# Fitting a nanobody to a HicA family toxin

A positively charged arginine sits on a strand of the target, a type II toxin-antitoxin system HicA family toxin from Methanomicrobiales, at a site that also takes in neighbouring strands, loops and a helix. The binder is a 121-residue nanobody. Every structure and binding outcome here comes from computation rather than experiment.

Target sequence: MRQFRSTLKSMNLLNQMSYESLWGFRGLKLRPVKAEAVIKVLEESGFSFARQKGSHVILQHPDGRSIVIPDHQGEELGRGVLRAIIRQAGLTREEFLTKLLR

Starting nanobody: QVQLVESGGGLVQAGGSLRLSCAASGFTDNIIVTYWYRQAPGKEREWVAAIYSDDGDTRYADSVKGRFTISRDNAKNTVYLQMNSLKPEDTAVYYCNVLVEISPNRFDNYWGQGTQVTVSA

Predicted structure:
């Protein structure tokens, strides 16, 4: 009984984290997020800062990809812009959300 | 129909020069930056140079600074890479790439097919 409960507790913690991640991907839509958070995710994905011109941040990957992030002070990126950025980064929606939530 | 065509590659001796061209057509004045990349056999593609359309700002990889110059002729929609003091390690297929704004706050990259540069010792 104790060994079984301890095993279930350990499984529940890992399973709950996995389940919440999987369920969150299926049950949650992209929400507006601030450019800072998106830039962090892209930097964790191998992009680096190349240049900023006004409100546009350009990130560049060694493999030749580049992405523009509209960084209007205090504003969040809308879902349409986020979908395009995620696609350009070569991430699935789920991969992006996982990196964003860390 | 958008198109990028690189030209000007060839065989040259070490210490020599070449000028590459990247001719762009079909773009509607929506190019943000033009890049040169290169890929040597068996190696990963690497960035070489960039020129920004809005102000003509230029950037270079450390390995080519002082030897290569990127420039733009707006009348011809053409970006050039002047390569001087060429070394055998500059041997690669050279690609141009453009970052474009395809709609408001929507961006994408387009690649040319590449031009071979071979630098003999």
């Amino acid at each position: 009984m104790r060994q079984f409960r301890s095993t279930l507790k350990s499984m529940n913690l890992l399973n709950q984290m996995s389940y919440e991640s999987l369920w969150g991907f299926r049950g949650l839509k992209l929400r507006p997020v601030k450019a800072e958070a998106v830039i962090k995710v892209l930097e964790e994905s191998g992009f680096s800062f190349a240049r900023q011109k006004g409100s546009h941040v350009i990130l560049q990957h060694p493999d030749g990809r580049s992405i523009v992030i509209p960084d209007h002070q205090g504003e969040e990126l809308g879902r349409g812009v986020l979908r395009a950025i995620i696609r350009q980064a070569g991430l699935t929606r789920e991969e992006f959300l996982t990196k964003l939530l860390r | 129909q958008v198109q990028l065509v690189e030209s000007g590659g060839g065989l040259v001796q070490a210490g020599g020069s070449l000028r590459l061209s990247c001719a762009a057509s079909g773009f509607t004045d929506n190019i943000i930056v033009t890049y040169w990349y290169r890929q040597a056999p068996g190696k990963e593609r690497e960035w070489v140079a960039a020129i920004y359309s809005d102000d003509g700002d230029t950037r270079y990889a450390d390995s080519v600074k002082g030897r290569f110059t990127i420039s733009r002729d707006n009348a011809k929609n053409t970006v050039y890479l002047q390569m001087n003091s060429l070394k055998p390690e500059d041997t690669a297929v050279y690609y141009c790439n453009v970052l474009v704004e395809i709609s408001p706050n929507r961006f994408d990259n387009y690649w040319g097919q590449g031009t071979q540069v071979t630098v003999s010792a």

Numbering runs sequentially along each chain, without an antibody scheme. Mutations are always in the nanobody, and each mutant is built on and compared with the baseline, the best design so far.

## CDR2 and the target's Arg51

We begin with tyrosine in place of Arg59, a CDR2 residue lying near the like charge of the target's Arg51. The mutation is predicted to be strongly affinity-reducing. No reliable pose emerges, so removing an apparent repulsion is not enough, and the starting contacts do not explain why. Arg59 stays.

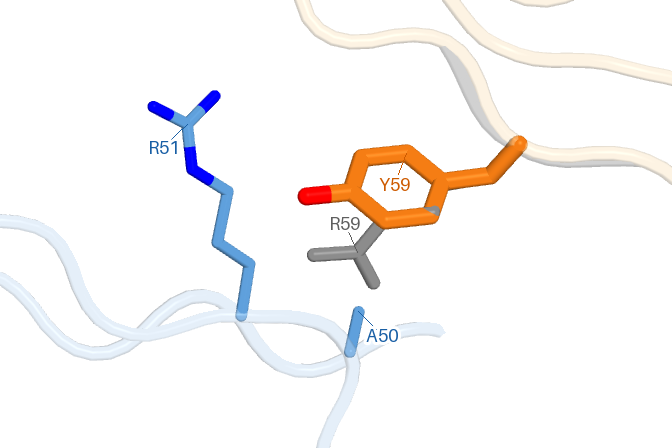
Tyrosine in place of Arg59, laid onto the earlier pose near target Ala50 and Arg51, with the old side chain gray, the new one orange and target residues blue. Dashes in these pictures mark polar contacts in a single prediction; some don't hold up in repeat predictions, and the text doesn't count them.

Next comes glutamate in place of Asp57, which only grazes the target's Arg51. This variant is predicted to perform better than the baseline. Glu57 forms a salt bridge with Arg51, probably because its extra methylene brings the negative charge within reach. It is carried forward.

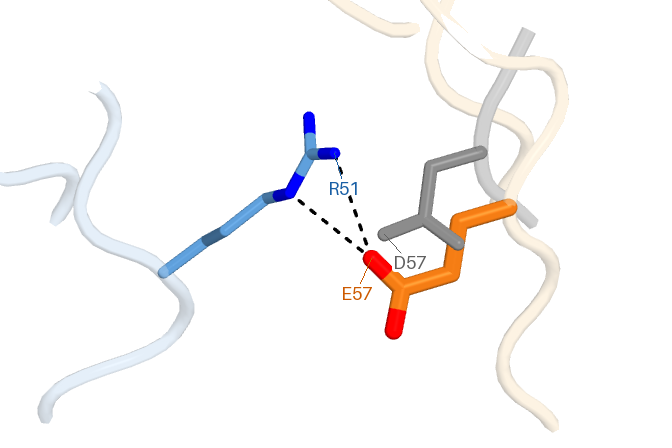
Glutamate in place of Asp57, beside target Arg51.

Now consider arginine in place of both Tyr52, which packs against the target's Arg51, and the salt-bridging Glu57. The predicted effect is a large loss of binding. The complex has no dependable pose, plausibly because the added positive charges repel Arg51. The baseline stands.

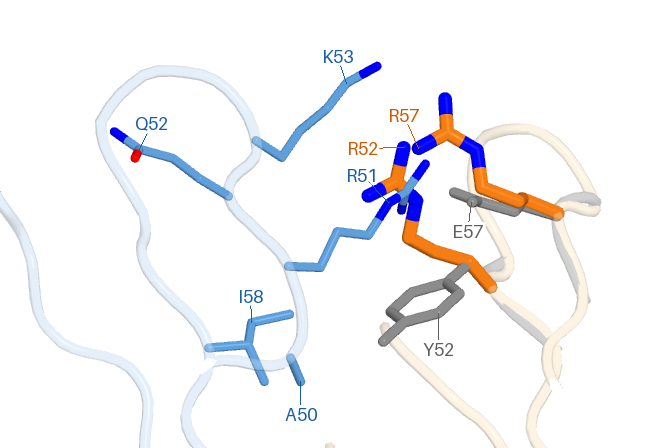
Arginines in place of Tyr52 and Glu57, laid onto the earlier pose near target Arg51, Lys53 and Ile58.

## CDR3 and the target's histidines

One mutant combines lysine in place of Ile31 in CDR1 with arginine in place of Pro104 and aspartate in place of Asn105 in CDR3. Of the old residues, only Asn105 has a steady contact, with the target's Pro70. The prediction classes this mutant as affinity-enhancing.

Asp105 hydrogen-bonds to the target's His56 and His72 and packs against Pro70 and His72. Arg104 brushes His72, while Lys31 finds no lasting partner. The binder's Arg106 also gains contact with target Val81, and its Phe107 with His56. A carboxylate suits histidine donors and may anchor the loop, although no mutation is isolated here. All three enter the baseline.

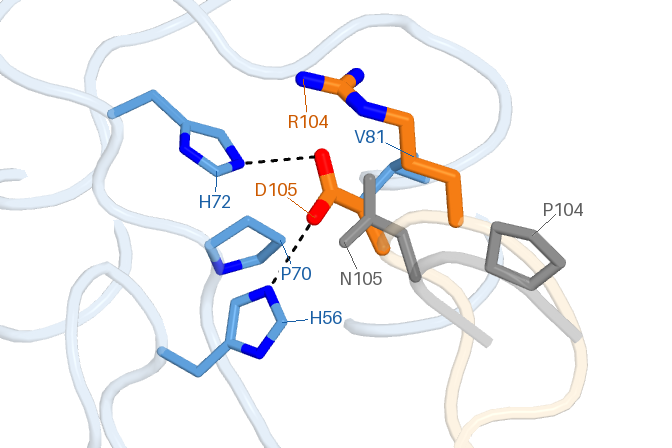
Aspartate in place of Asn105 and arginine in place of Pro104, with target His56, Pro70, His72 and Val81.

Another puts phenylalanine in place of Tyr52, methionine in place of Glu101 and arginine in place of Phe107. On the target, Tyr52 touches Arg51 and Glu101 grazes His56, while Phe107 rests on His56 and Val68 and makes a backbone hydrogen bond to Gln88. The variant is predicted to perform far worse and is dropped. No trustworthy pose appears. Placing a charge against nonpolar Val68 is one possible cause among the three changes.

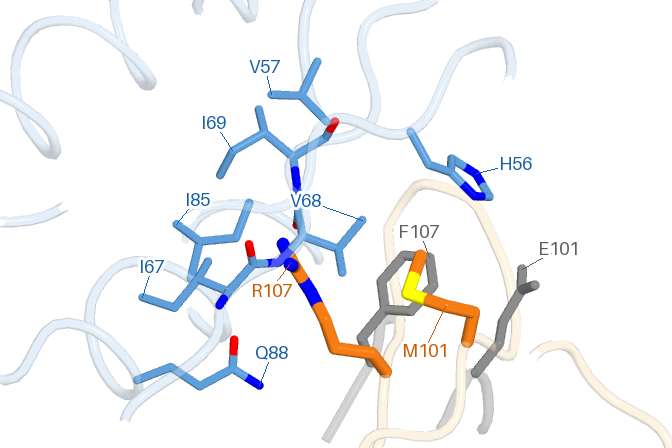
Arginine in place of Phe107 and methionine in place of Glu101, laid onto the earlier pose near target His56, Val68 and Gln88.

## The strand face around Ile58, Ser66 and Val68

Take leucine in place of Ile32, which lightly touches the target's Ile58, together with alanine in place of Val100, which has no steady contact. The pair is predicted to improve binding, and both are kept. Leu32 grazes Val68 as well as Ile58, while Ala100 still has no regular partner. Leucine may fit this nonpolar surface better, but such faint contacts explain little.

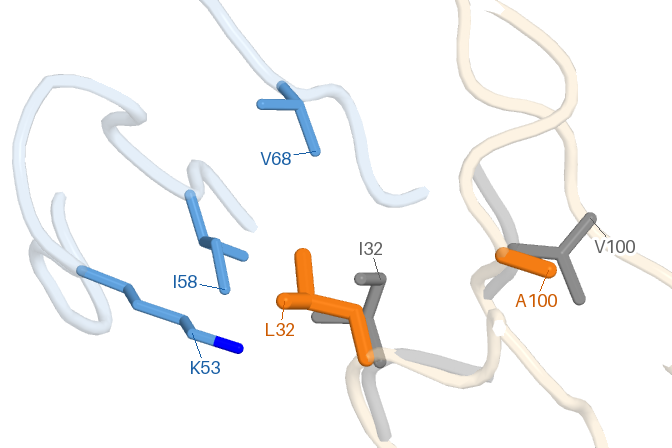
Leucine in place of Ile32 and alanine in place of Val100, with target Lys53, Ile58 and Val68.

With aspartate in place of Tyr35, we alter a CDR1 residue that lies against the target's Gln60 and Ser66. The computed classification is strongly affinity-reducing. Asp35 holds no steady contact, probably being too short to span the gap. Tyrosine remains.

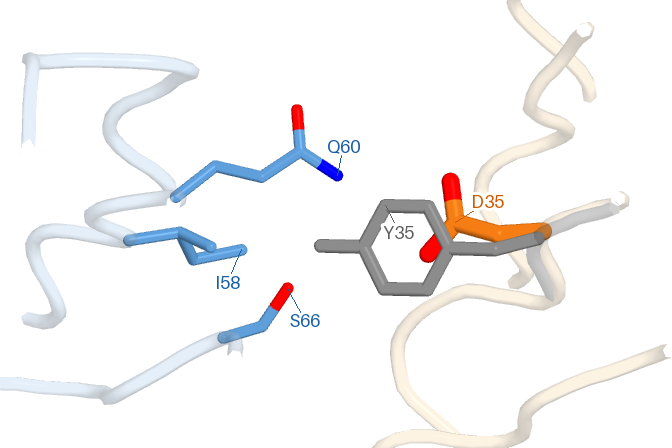
Aspartate in place of Tyr35, near target Ile58, Gln60 and Ser66.

Methionine in place of Leu99 changes a CDR3 side chain that now packs against the target's Val68. This variant is expected to bind less well than the baseline and is set aside. Met99 also touches Val68, so contacts alone do not explain the loss. Branched, less flexible leucine may fill the space better.

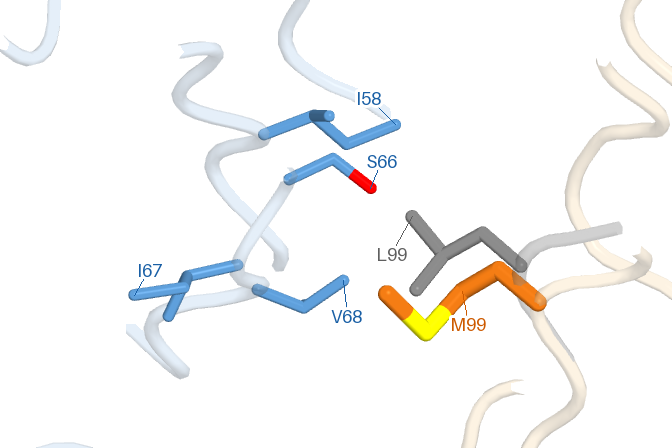
Methionine in place of Leu99, with target Ile58, Ser66 and Val68.

## Position 52 and the CDR3 loop

Serine in place of Tyr52 removes a ring that now leans on the target's Arg51 and Ile58. The modelled effect is to reduce binding sharply, so the baseline is unchanged. No convincing pose results, and serine may be too small to maintain contact with Arg51.

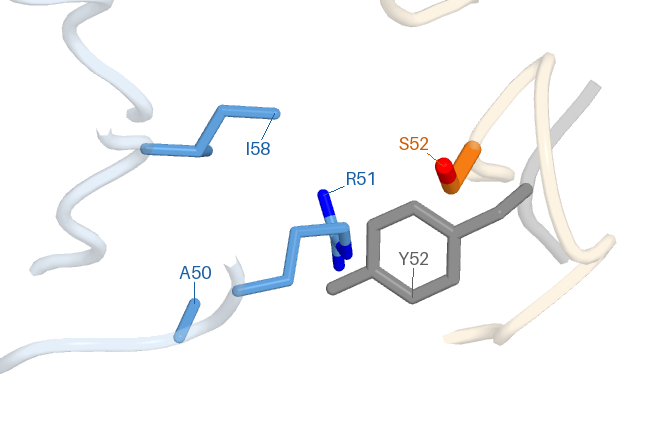
Serine in place of Tyr52, near target Ala50, Arg51 and Ile58.

The next mutant has valine in place of Tyr52, leucine in place of Glu101 and isoleucine in place of Phe107. The old residues meet the target at Arg51 and Ile58, faintly at His56, and at His56, Val68 and Gln88, respectively. It is classed as strongly affinity-reducing in the prediction and discarded. The pose is unresolved, suggesting that hydrophobicity alone cannot replace the shapes and polar groups removed.

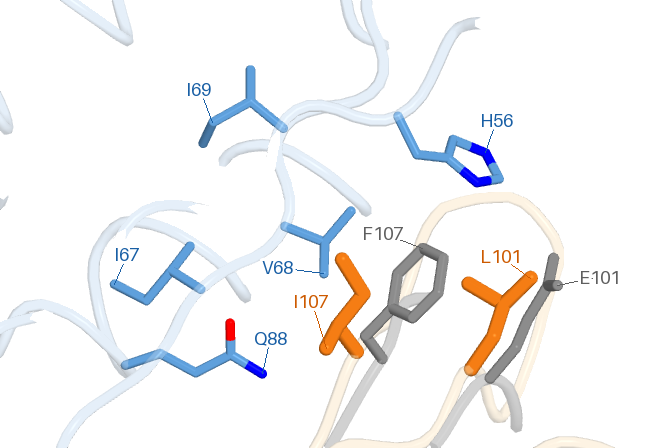
Isoleucine in place of Phe107 and leucine in place of Glu101, laid onto the earlier pose near target His56, Val68 and Gln88.

We then put isoleucine in place of both Lys31 and Leu32, and tyrosine in place of Asp105. Lys31 has no steady partner, Leu32 grazes the target's Ile58 and Val68, and Asp105 bonds to its histidines. The variant is predicted to perform worse and is not kept.

Tyr105 packs against Pro70 and Val81 without the histidine hydrogen bonds, and Ile32 grazes only Ile58. The binder's Arg106 and Phe107 lose touch with Val81 and His56, respectively. At the target's Lys53, a salt bridge from Asp55 appears and packing by Asp54 disappears. The lost hydrogen bonds are a likely, though not isolated, cause.

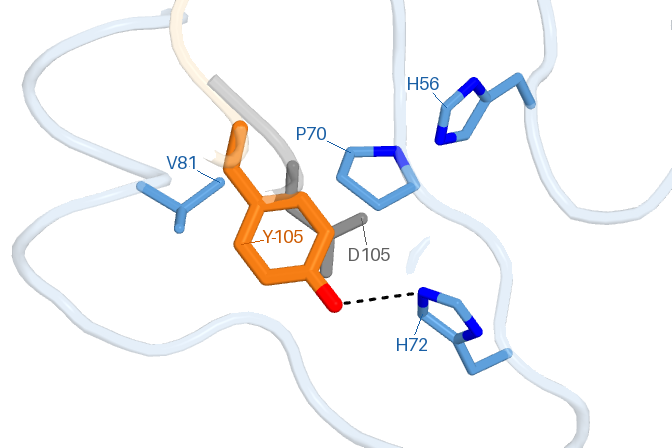
Tyrosine in place of Asp105, with target His56, Pro70, His72 and Val81.

Now take serine in place of Asn30, asparagine in place of Tyr52 and leucine in place of Arg106. Asn30 has no steady contact, Tyr52 touches the target's Arg51 and Ile58, and Arg106 lies on its helical Val81. Together they are predicted to improve binding, and all join the baseline.

The pose shifts. Asn52 keeps contact with Arg51, Leu106 packs against Val81, and Ser30 remains free. The binder's Tyr35 trades packing on Ser66 for a hydrogen bond to its backbone, while Trp47 meets target Asp63 and Arg59 meets Gln60. Tyr37 leaves target Gly64, and the Glu57 salt bridge is lost. Leucine is a natural partner for valine, but the gain may belong to the whole rearrangement.

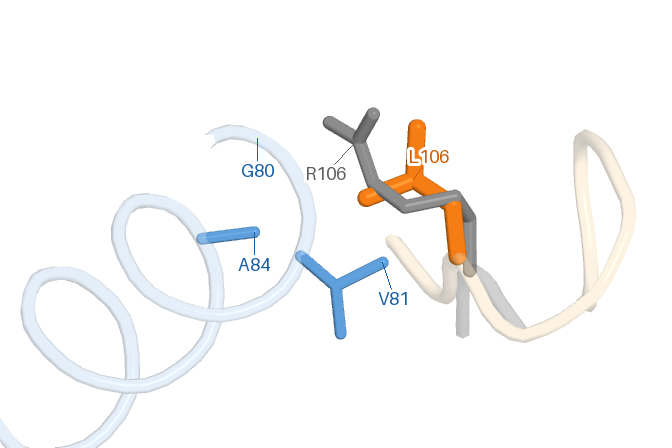
Leucine in place of Arg106, with target Gly80, Val81 and Ala84.

Serine in place of Arg59 comes next, with threonine in place of Glu101 and phenylalanine in place of Leu106. Arg59 now packs against the target's Gln60 and hydrogen-bonds to the Gly64 backbone, Glu101 grazes His56, and Leu106 covers Val81. The predicted class is strongly affinity-reducing, and the baseline stays. No reliable pose is found. Serine may lack arginine's reach, or the ring may crowd the helix.

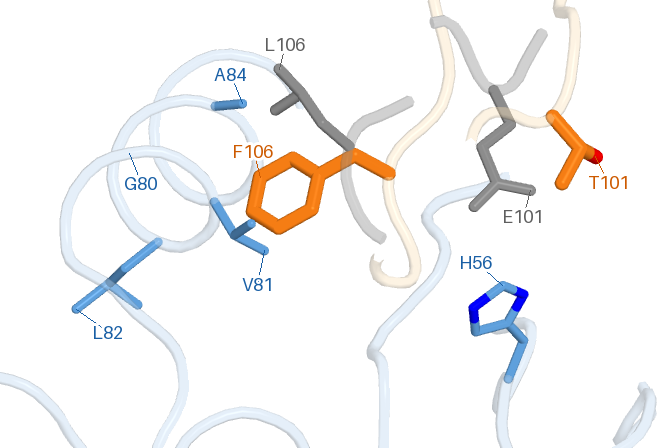
Phenylalanine in place of Leu106 and threonine in place of Glu101, laid onto the earlier pose near target His56, Val81 and Ala84.

## From Ser66 to the histidine patch

Consider phenylalanine in place of Tyr35, asparagine in place of Leu99 and tyrosine in place of Leu106. Tyr35 hydrogen-bonds to the side chain and backbone of the target's Ser66, Leu99 packs against that serine, and Leu106 touches Val81. The variant is predicted to fall far short of the baseline and is dropped. Its pose is uncertain. Losing the tyrosine hydroxyl, adding polarity at 99 and enlarging 106 could each contribute.

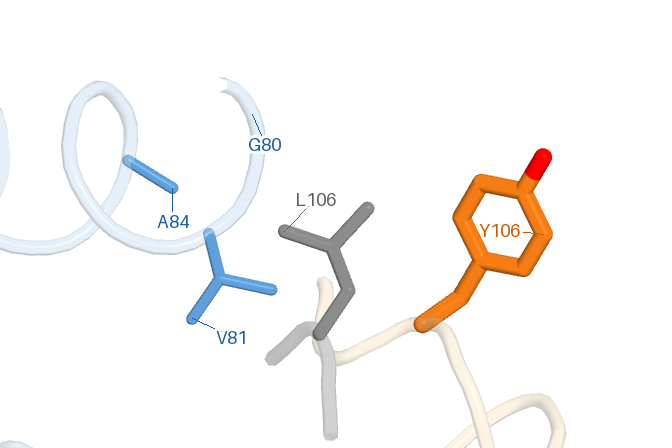
Tyrosine in place of Leu106, laid onto the earlier pose near target Gly80, Val81 and Ala84.

Histidine in place of Phe107 tests, on its own, the residue contacting the target's His56, Val68 and Gln88. The expected effect is much weaker binding, so phenylalanine stays. The model settles on no clear pose, suggesting that a smaller, polar ring cannot substitute here.

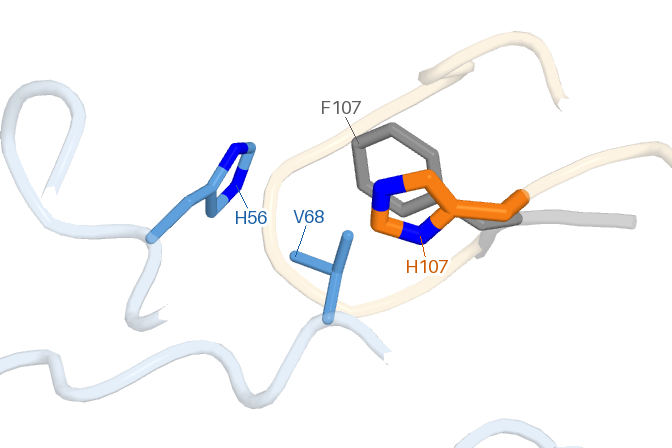
Histidine in place of Phe107, laid onto the earlier pose near target His56 and Val68.

Tyrosine in place of both Asn52 and Asp105 alters the contact with the target's Arg51 and the bonds to its histidines. This mutant is predicted to be strongly affinity-reducing and is discarded.

The pose shifts, and Tyr52 touches Arg51 and Ile58. The binder's Tyr35 regains packing on Gln60 and Ser66 but loses its bond to the Ser66 backbone, and Tyr37 bonds to Gln60. Leu32 leaves target Ile58, and Trp47 leaves Asp63. Tyr105 rests on Pro70 and His72 without hydrogen-bonding to either histidine, again suggesting that the carboxylate matters.

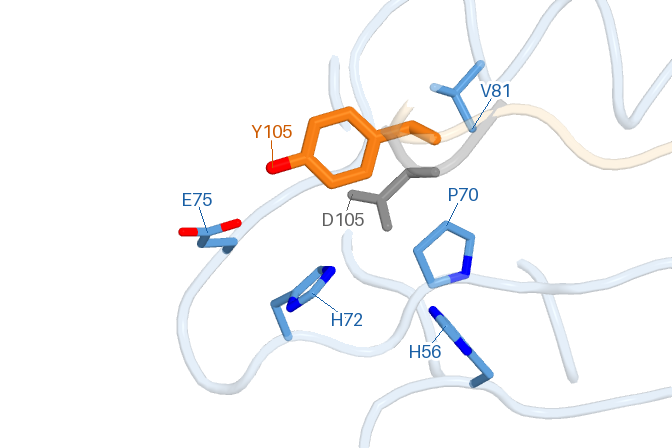
Tyrosine in place of Asp105, with target His56, Pro70, His72 and Val81.

Glycine in place of Arg104 removes a side chain that only brushes the target's His72. The change is predicted to reduce binding greatly and is not kept. No firm pose emerges. So slight a contact cannot readily explain this, but glycine may loosen a loop that proline or arginine holds in shape.

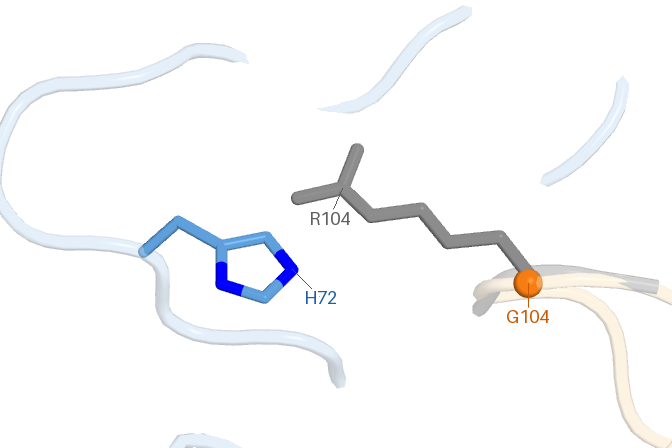
Glycine in place of Arg104, laid onto the earlier pose near target His72.

## What the target wants from a binder

The best design is the baseline that acquired Ser30, Asn52 and Leu106, and it also carries Lys31, Leu32, Glu57, Ala100, Arg104 and Asp105. It has a confidently modelled interface and is predicted to bind far better than the starting nanobody.

Final nanobody: QVQLVESGGGLVQAGGSLRLSCAASGFTDSKLVTYWYRQAPGKEREWVAAINSDDGETRYADSVKGRFTISRDNAKNTVYLQMNSLKPEDTAVYYCNVLAEISRDLFDNYWGQGTQVTVSA

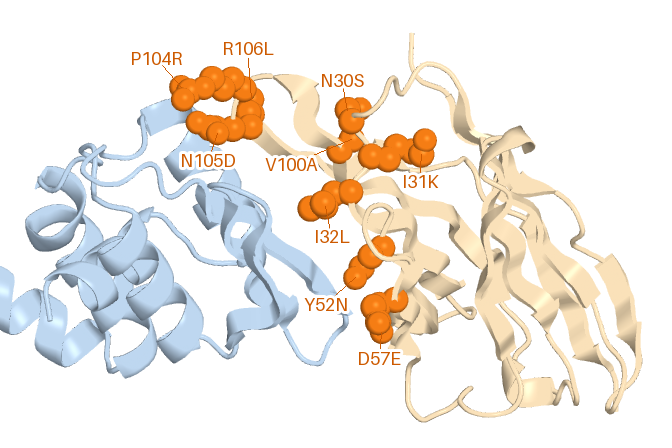
The final complex, with the target pale blue, the binder pale orange and side chains that differ from the start as orange spheres.

In CDR3, the predictions favor aspartate at 105 for the target's His56 and His72, leucine at 106 for Val81, and phenylalanine at 107 for His56 and Val68. The binder's Asp108 pairs with target Arg87 in both the starting and final designs, though it is never mutated.

Across the strands, they favor tyrosine at 35 and leucine at 99 against the target's Ser66, and arginine at 59 reaching Gln60 and Gly64. Leu32 and framework Trp47 add packing. The target's Arg51 is met by the binder's Asp54 and Asn52, with asparagine supported only alongside its companion mutations.

The predictions argue against added positive charge facing Arg51, serine at 52, aspartate at 35, tyrosine at 59, methionine at 99, glycine at 104 and histidine at 107. Aromatic rings at 105 or 106 also look unfavorable, although they are only tested together with other mutations.